# Substitutions in a minibinder against a hemimethylated DNA-binding domain protein

The target is a hemimethylated DNA-binding domain-containing protein from the red algal group Rhodymeniophycidae, and the sequence used may be a single domain of it.

Target sequence: MLAVAVADEDYRQAAQLRDAAEQLDAAHPTFALRRRLEAALSRQDFARAAALRDEIDRVNMHAVADRCKPRYPLGLVVVHRRLSYRMVLFGADYRCRAPRATAGQAWGSRRGELQPWYHAAVDERDKSTGDNIVYVAEDDCVPAPPGVQVQHPITRIMFRGLHSQRACPGYSWYVPVGNEEAENMRCVDG

The binder is a 66-residue minibinder.

Starting design: MKIKLQYDSGTSIVLEDKENIEKFLDFLKKDEDKYYKEETGKSSEDLTDEELLDFFKYGFQIEVEN

The predicted pose of the binder on its target:
């Protein structure tokens, strides 16, 4: 439709149609992706269809991002409100991405899926059995006092060390590798 | 090669240094091998780096840049 309009109409009308299409996409962020998903399914391209479904889920989460902006930075050390595990946050989503998974059922708060959720590595001393990489709701994260460290391989793989108190006084916060803004911050060797 | 852990909040961790990349790959083979074993019945030790990263792509939100 847009390509036909551009070919047959003056530039002003084409600009108006483009602006309307952009507004529609903003209001319906998965519209184009759902069309591509339907096309992949009709061709029985199931690998592409699975990738498109994952992208649609990612875009849907992004569409509510301003309402669910994560409060905590990557590298922040937190304590689990209910389980008392020491954890370092290494990923953040705008809302729960595990609607089919049971992680939210076992550990999530009643505010549920409509808050930021974090990927976190639990101190090996605090969780000695089962998986020590967890998915936690923001409601269950309480920032740890300064100097609290997390014993987990991820702290040495994804982080360079703890921030000095200058950047985040009163908190324990690891410096992520590869972050230009974080790379300008001093960290405590250690 | 760069390994980017890209999350939908717009935050990311980027592994560019060879040492960090090797540590991450070793972590996947050693500490996360149980998930590969549960899914396939086999050890991940025989996977190429590309196959390993592809299997864990969605678990760690991995994007690879060459």
């Amino acid at each position: 439709m847009l390509a036909v309009a551009v070919a047959d109409e003056d530039y002003r009308q084409a600009a108006q149609l483009r602006d309307a299409a952009e507004q529609l996409d903003a209001a319906h962020p998965t519209f184009a992706l759902r069309r591509r998903l339907e096309a992949a399914l009709s061709r029985q391209d199931f690998a592409r269809a699975a990738a498109l479904r994952d992208e649609i889920d990612r875009v849907n989460m992004h569409a509510v991002a301003d309402r669910c902006k994560p409060r905590y930075p990557l590298g922040l050390v937190v304590v689990h409100r209910r389980l008392s595990y020491r954890m370092v946050l290494f990923g953040a989503d705008y809302r729960c991405r595990a609607p089919r998974a049971t992680a939210g059922q076992a550990w999530g708060s009643r505010r549920g899926e409509l808050q930021p959720w974090y990927h976190a590595a639990v101190d090996e001393r605090d969780k000695s059995t089962g998986d020590n990489i967890v998915y936690v709701a923001e409601d269950d994260c309480v920032p740890a006092p300064p100097g609290v460290q997390v014993q987990h391989p991820i702290t040495r793989i994804m982080f360079r060390g703890l921030h000095s108190q200058r950047a985040c006084p009163g908190y324990s916060w690891y410096v992520p590798v590869g972050n230009e803004e974080a790379e300008n911050m001093r960290c405590v060797d250690g | 090669m760069k390994i980017k852990l890209q999350y939908d909040s717009g935050t990311s961790i980027v592994l560019e240094d060879k040492e960090n990349i090797e540590k991450f790959l070793d972590f996947l083979k050693k500490d996360e091998d149980k998930y590969y074993k549960e899914e396939t019945g086999k050890s991940s030790e025989d996977l190429t780096d590309e196959e390993l990263l592809d299997f864990f792509k969605y678990g760690f939100q991995i994007e690879v840049e060459n």

The site on the target includes strand residues F90 to D93, H119 and I133, and a helical stretch containing P153, I154, I157 and M158. Surrounding loops contribute L74, Y94, R97, E124, D131 and F159, among others.

All structures and effects on binding here come from prediction, so they are plausible estimates and have not been measured. Each variant is compared with the baseline, the best design up to that point. Substitutions are always in the binder.

## Y7→W, E32→Q and S44→T

The variant with Y7→W, E32→Q and S44→T outperforms the starting design in silico. In the binder's first strand, Y7 lies against target F90, G91 and H119, and the larger tryptophan adds L74 and A92. Binder E32, in the first helix, only grazes target I133, and neither Q32 nor loop position 44 holds a lasting contact. Tryptophan is the likeliest contributor, though this variant alone cannot separate the three. All are carried into the new baseline.

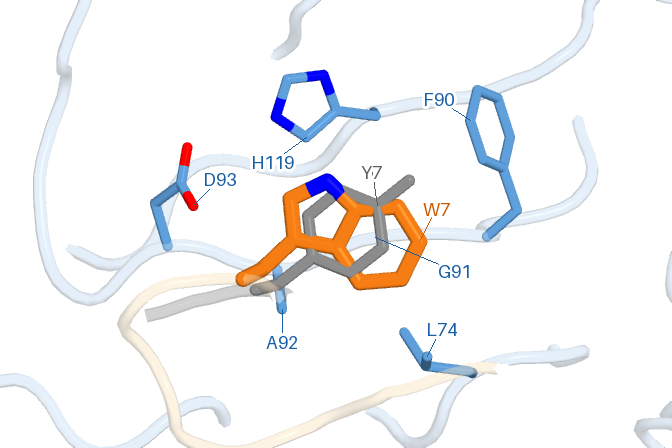
Y7→W near target L74, F90, G91, A92 and H119, with the old side chain in gray, the new one in orange and target residues in blue. The close-ups each come from a single predicted structure, whose polar contacts are dashed; the description keeps to bonds found in a majority of the models.

## G59→R

With G59→R, predicted binding is much stronger. Glycine in the binder's second helix offers the target nothing, whereas arginine forms a salt bridge with target D131 and rests against I133. Its charged tip and long aliphatic stem seem well matched to an acid beside a hydrophobic residue. Elsewhere, binder W7 gains a hydrogen bond to the target F90 backbone, F60 regains a contact with F90, and D31 comes near the similarly charged target E124. R59 joins the baseline.

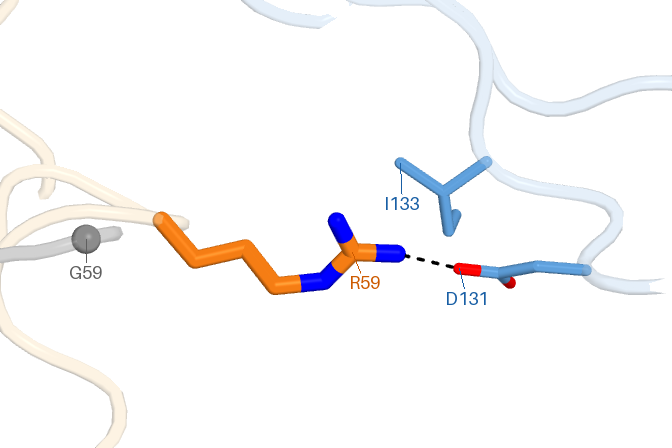
G59→R with target D131 and I133.

## W7→Y

Restoring tyrosine with W7→Y is predicted to be very harmful. Y7 keeps the hydrogen bond to the target F90 backbone and still touches F90, G91 and H119, so these contacts do not explain the drop. Binder F24 does lose target M158, while other contacts appear. Because the substitution is made alone, it supports tryptophan's role in the earlier gain, perhaps through fuller coverage by the larger ring. W7 stays.

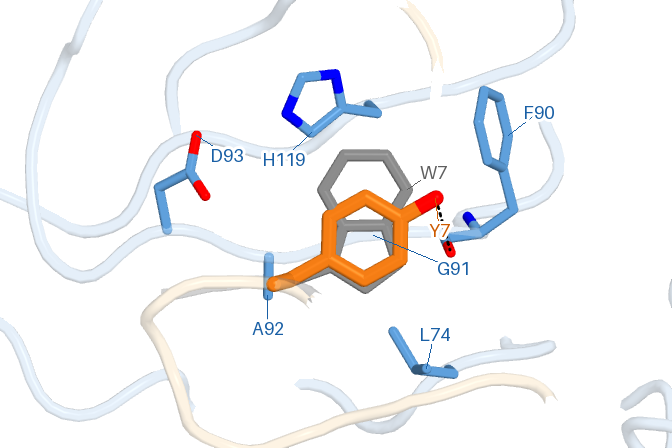
W7→Y beside target L74, F90, G91, A92 and H119.

## D8→S

D8→S leaves predicted binding essentially unchanged. In the loop after the binder's first strand, D8 touches target D93 and R97 and hydrogen-bonds to the Y94 backbone, but it puts a negative charge beside D93. Serine keeps the Y94 bond and hydrogen-bonds with D93, while giving up R97. Relief from repulsion may offset the lost contact. The baseline keeps D8.

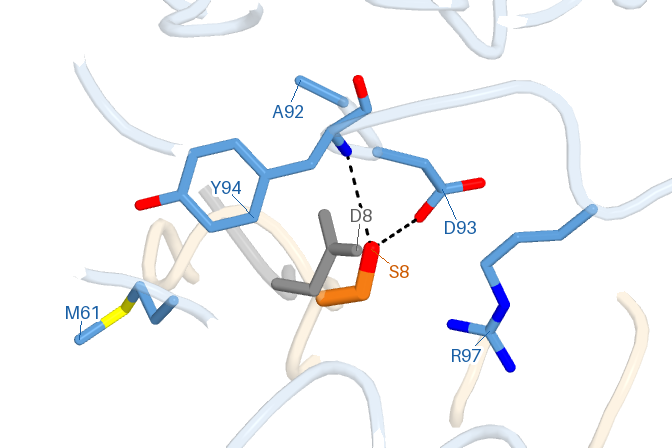
D8→S among target A92, D93, Y94 and R97.

## F24→L

The F24→L variant underperforms in silico. From the binder's first helix, F24 spans target I157 and M158, while leucine reaches only I157. The smaller side chain probably leaves this hydrophobic patch less well covered, and a new contact between binder L15 and target V177 does not make up the difference. F24 is retained.

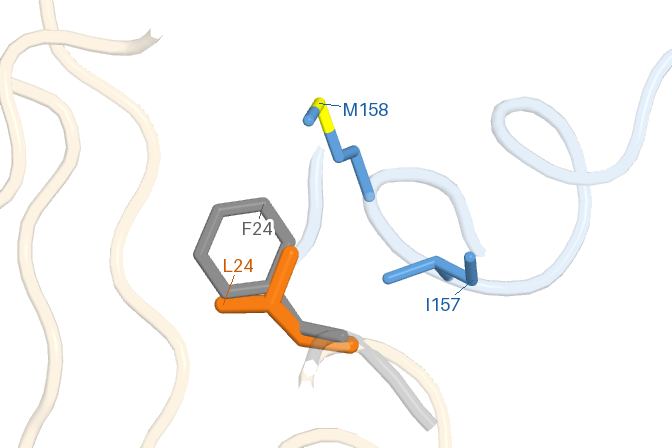
F24→L with target I157 and M158.

## L15→W, N20→M and F27→V

Together, L15→W, N20→M and F27→V make predicted binding much weaker. W15, in the binder's second strand, extends leucine's contact with target I157 to M158. In the first helix, M20 settles against I157, which asparagine only brushed, while V27 keeps target P153, I154 and I157 but loses H152.

Binder L5 also loses target M158, I13 loses L74, and W7 loses its bond to the F90 backbone. Added bulk may disturb the neighbors, but no single substitution can be blamed. None is kept.

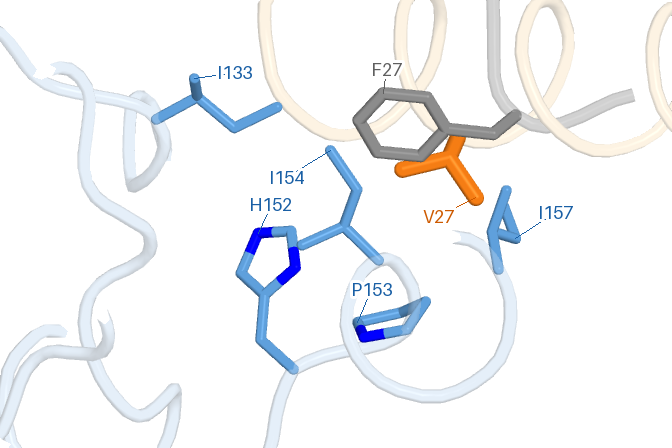
F27→V facing target H152, P153, I154 and I157.

## D8→R, S9→E and F27→I

Combining D8→R, S9→E and F27→I is predicted to be very harmful. In the baseline, binder loop residue S9 nestles among target P70, A92, D93 and Y94 and hydrogen-bonds to A92 and Y94. Glutamate gives all this up and merely skims target K69. Binder R8 touches only target Y94, and I27 only I154.

The binder repositions, drawing W7 off target F90 and G91. A larger acid may fit poorly in serine's place near D93, although either accompanying substitution could drive the movement. The baseline stands.

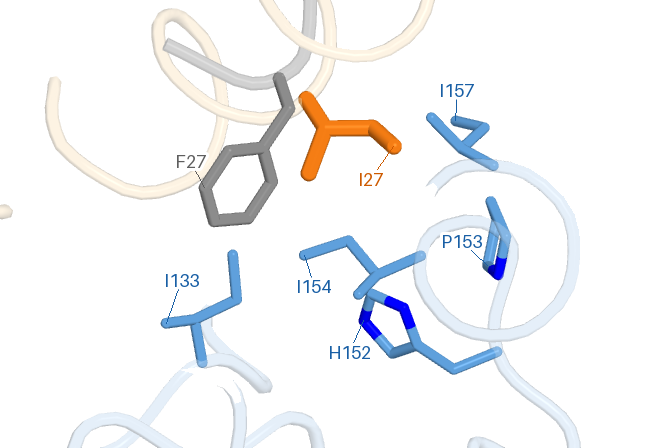
F27→I near target H152, P153, I154 and I157, with the old binder laid onto the new pose.

## W7→F, K34→R and T44→F

The variant carrying W7→F, K34→R and T44→F underperforms by a wide margin in silico. F7 still lies against target F90, G91 and H119 and adds A92, but the hydrogen bond to the F90 backbone is gone. In the first helix, R34 forms a salt bridge with target D131, where lysine only grazed G130. Position 44 remains off the interface.

The binder sits differently, and S9 loses its bonds to target A92. The result agrees with a preference for tryptophan at position 7 without isolating it. All three substitutions are dropped.

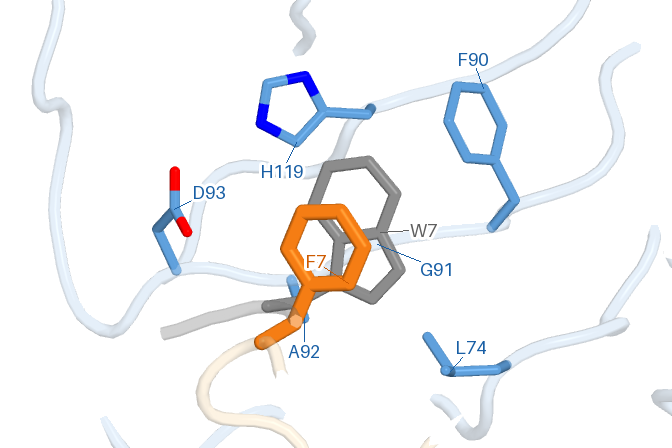
W7→F alongside target F90, G91, A92 and H119.

## K23→R

K23→R is predicted to be harmless, with no clear benefit. Lysine in the binder's first helix makes only glancing contact with target R156 and I157. Arginine leans on I157 and hydrogen-bonds to the R156 backbone, but also brings positive charges together. These effects may cancel, and K23 remains.

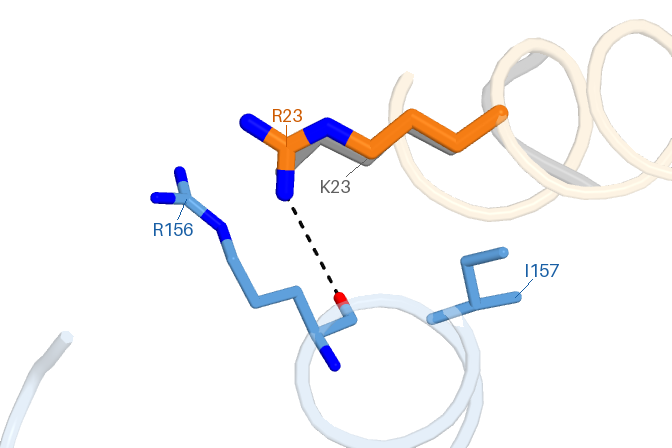
K23→R with target R156 and I157.

## D8→G

Predicted binding is weaker with D8→G. Glycine makes backbone hydrogen bonds with target A92 and D93, but loses aspartate's contact with R97 and its bond to Y94. Farther away, binder I13 loses target F90 and F24 loses M158. Since serine is tolerated, losing the charge is unlikely to be the cause. A more flexible loop with no side chain against the target is a better guess. D8 stays.

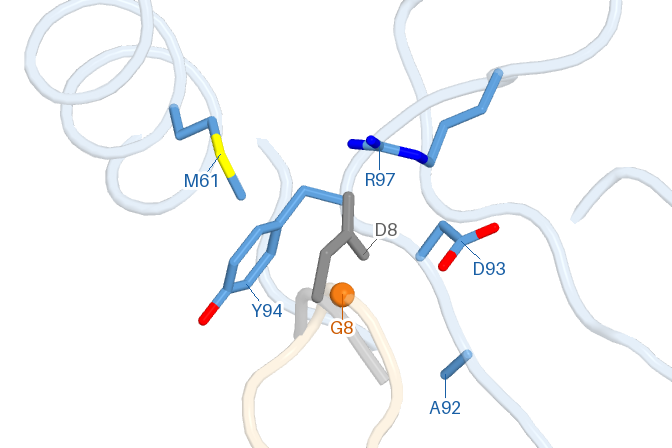
D8→G near target A92, D93, Y94 and R97.

## D31→R

The D31→R variant performs about as well as the baseline in silico. This charge reversal in the binder's first helix replaces a likely repulsion from target E124 with a salt bridge and adds contact with P153. Meanwhile, target I133 loses binder R59 and gains F60. The trade may offset the new pairing, or the pairing may be worth little. The substitution is not adopted.

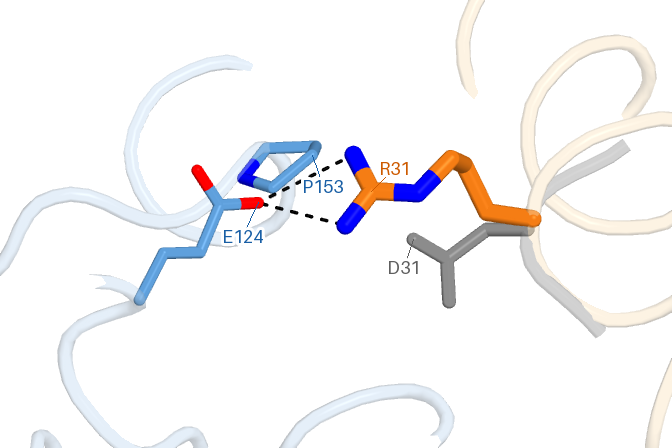
D31→R with target E124 and P153.

## W7→L, I13→H and L15→I

With W7→L, I13→H and L15→I, predicted binding is far weaker. The variant cannot be placed reliably on the target, so its contacts are unknown. In the baseline, W7 covers target F90, G91 and H119, while the second strand sets I13 against L74, F90, M158 and F159, and L15 against I157. Shrinking the ring while putting polar histidine into a hydrophobic patch plausibly undermines neighboring anchors at once. The baseline is unchanged.

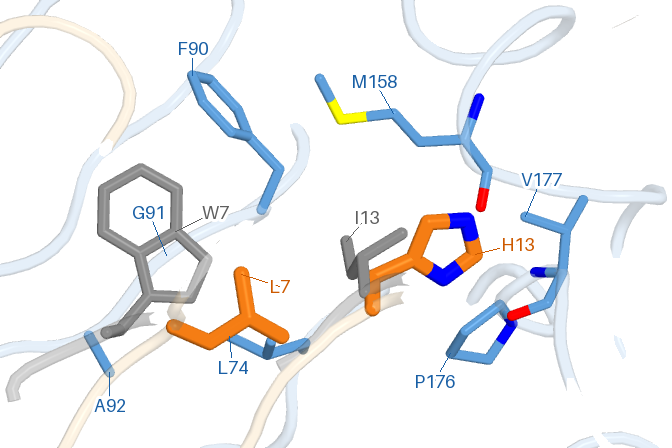
W7→L and I13→H near target L74, F90, G91 and M158, with the variant laid onto the earlier design's pose.

## D8→H

D8→H has no appreciable effect on predicted binding. Histidine stays against target D93 and R97 and hydrogen-bonds with both, but lacks aspartate's bond to the Y94 backbone. As with serine, one set of polar interactions appears able to replace another. D8 is kept.

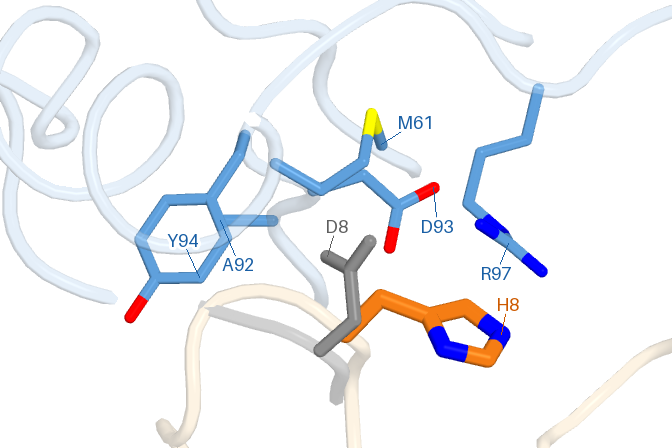
D8→H among target A92, D93, Y94 and R97.

## I13→M, F24→M and D31→P

In silico, the combination of I13→M, F24→M and D31→P falls far below the baseline. M13 keeps isoleucine's partners and adds target P176, M24 still touches I157 and M158, and P31 loses the unfavorable approach to E124. These contacts do not account for the loss. Proline may strain the binder's first helix, and flexible methionines may fit less snugly than the residues they replace. None carries forward.

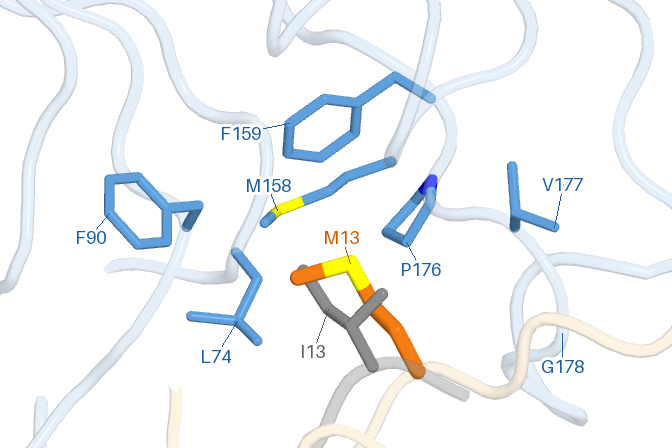
I13→M beside target L74, F90, M158, F159 and P176.

## W7→V, S12→W and I13→W

W7→V, S12→W and I13→W are jointly predicted to be very harmful, and no dependable bound arrangement emerges. Valine removes the large ring from target F90, G91 and H119. In the second strand, tryptophans replace S12, which only skims target L74, and I13, which already fits among hydrophobic residues. Lost coverage and crowding are both possible causes. The variant is set aside.

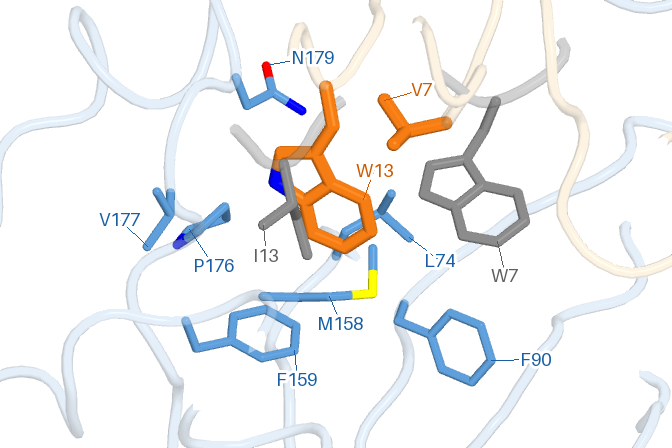
I13→W and W7→V with target L74, F90, M158 and F159.

## F60→I

Predicted binding becomes much weaker with F60→I. From the binder's second helix, F60 reaches target F90, whereas isoleucine makes no persistent contact. Neighboring R59 also loses both its salt bridge with target D131 and its contact with I133. This suggests that the phenyl ring both touches the target and helps position the arginine. F60 remains in the baseline.

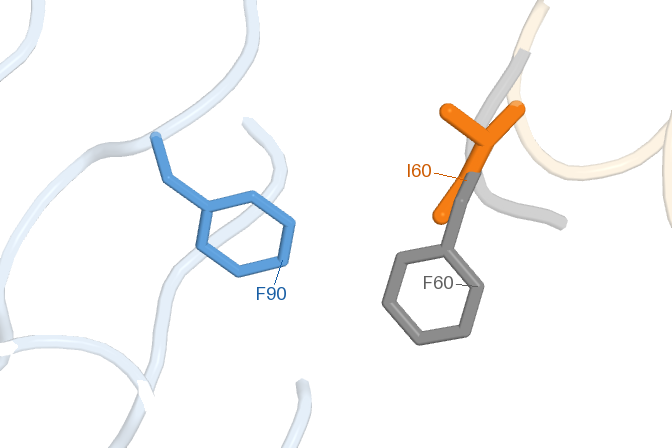
F60→I with target F90.

## I13→L, L15→R and F60→Y

The variant with I13→L, L15→R and F60→Y strongly underperforms in silico. L13 leaves target L74, F90, M158 and F159 for V177. R15 keeps contact with target I157, adds V177, and hydrogen-bonds to the backbone at I157 and F159. Y60 no longer holds target F90, and binder T11 loses L74. The new polar bonds apparently cannot replace the lost hydrophobic contacts, though each substitution's share is unknown. None is retained.

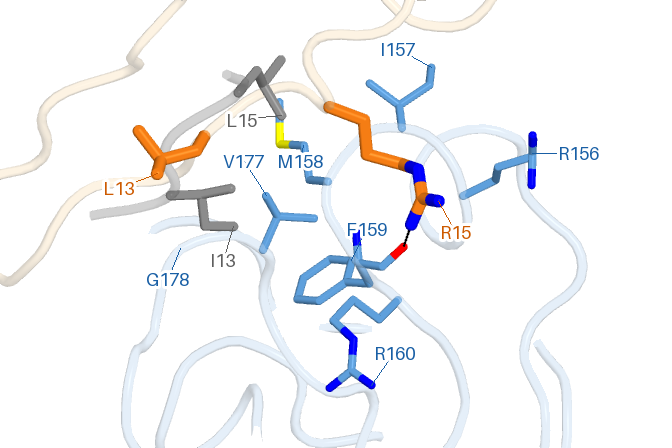
I13→L and L15→R near target I157, M158, F159 and V177.

## Y35→R

Y35→R is predicted to be neutral. Tyrosine in the binder's first helix makes only fleeting contact with target D131, and arginine forms a salt bridge with it. Binder R59 already pairs with this acid, which may leave little for another arginine to gain. Y35 stays.

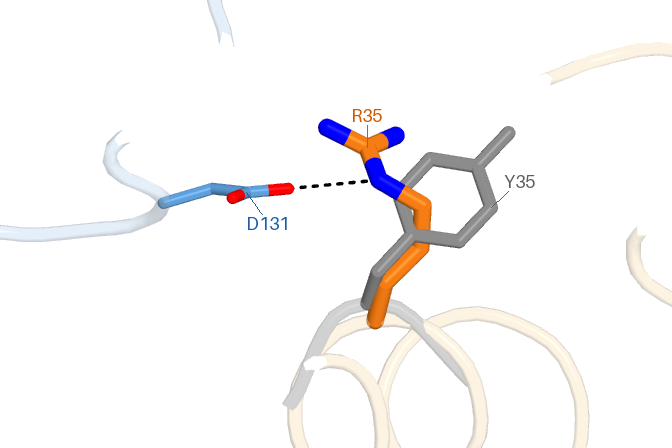
Y35→R with target D131.

## The resulting design

The best design overall carries Y7→W, E32→Q, S44→T and G59→R. Its predicted binding is much stronger than that of the starting design, and its interface is modelled with confidence.

Final design: MKIKLQWDSGTSIVLEDKENIEKFLDFLKKDQDKYYKEETGKSTEDLTDEELLDFFKYRFQIEVEN

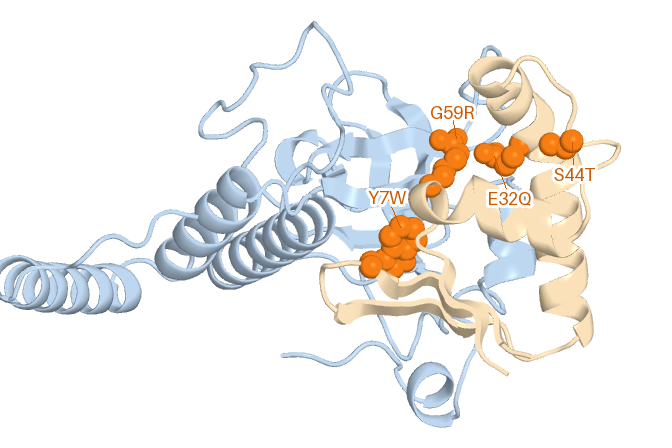
The whole final complex, with the target in pale blue, the binder in pale orange and side chains that differ from the start as orange spheres.

## What this target wants from a binder

The predictions favor tryptophan at binder position 7, against target F90, G91 and H119. They also favor arginine at 59, spanning target D131 and I133, with phenylalanine at 60 against F90. At 24, phenylalanine covers target I157 and M158 better than leucine does. Single substitutions support each of these choices.

Binder I13 in the patch formed by target L74, F90, M158 and F159, L15 on I157, F27 along the target helix, and the small, hydrogen-bonding S9 beside A92 and Y94 also look worth preserving. That evidence is less direct, since they change only in combinations. Position 8 accepts aspartate, serine or histidine, while arginine at 23, 31 or 35 offers no clear predicted gain.

The predictions argue against smaller side chains at 7, 24 and 60, against glycine at 8, and against replacing several hydrophobic anchors together. Added salt bridges and hydrogen bonds do not rescue the variants that disturb those anchors.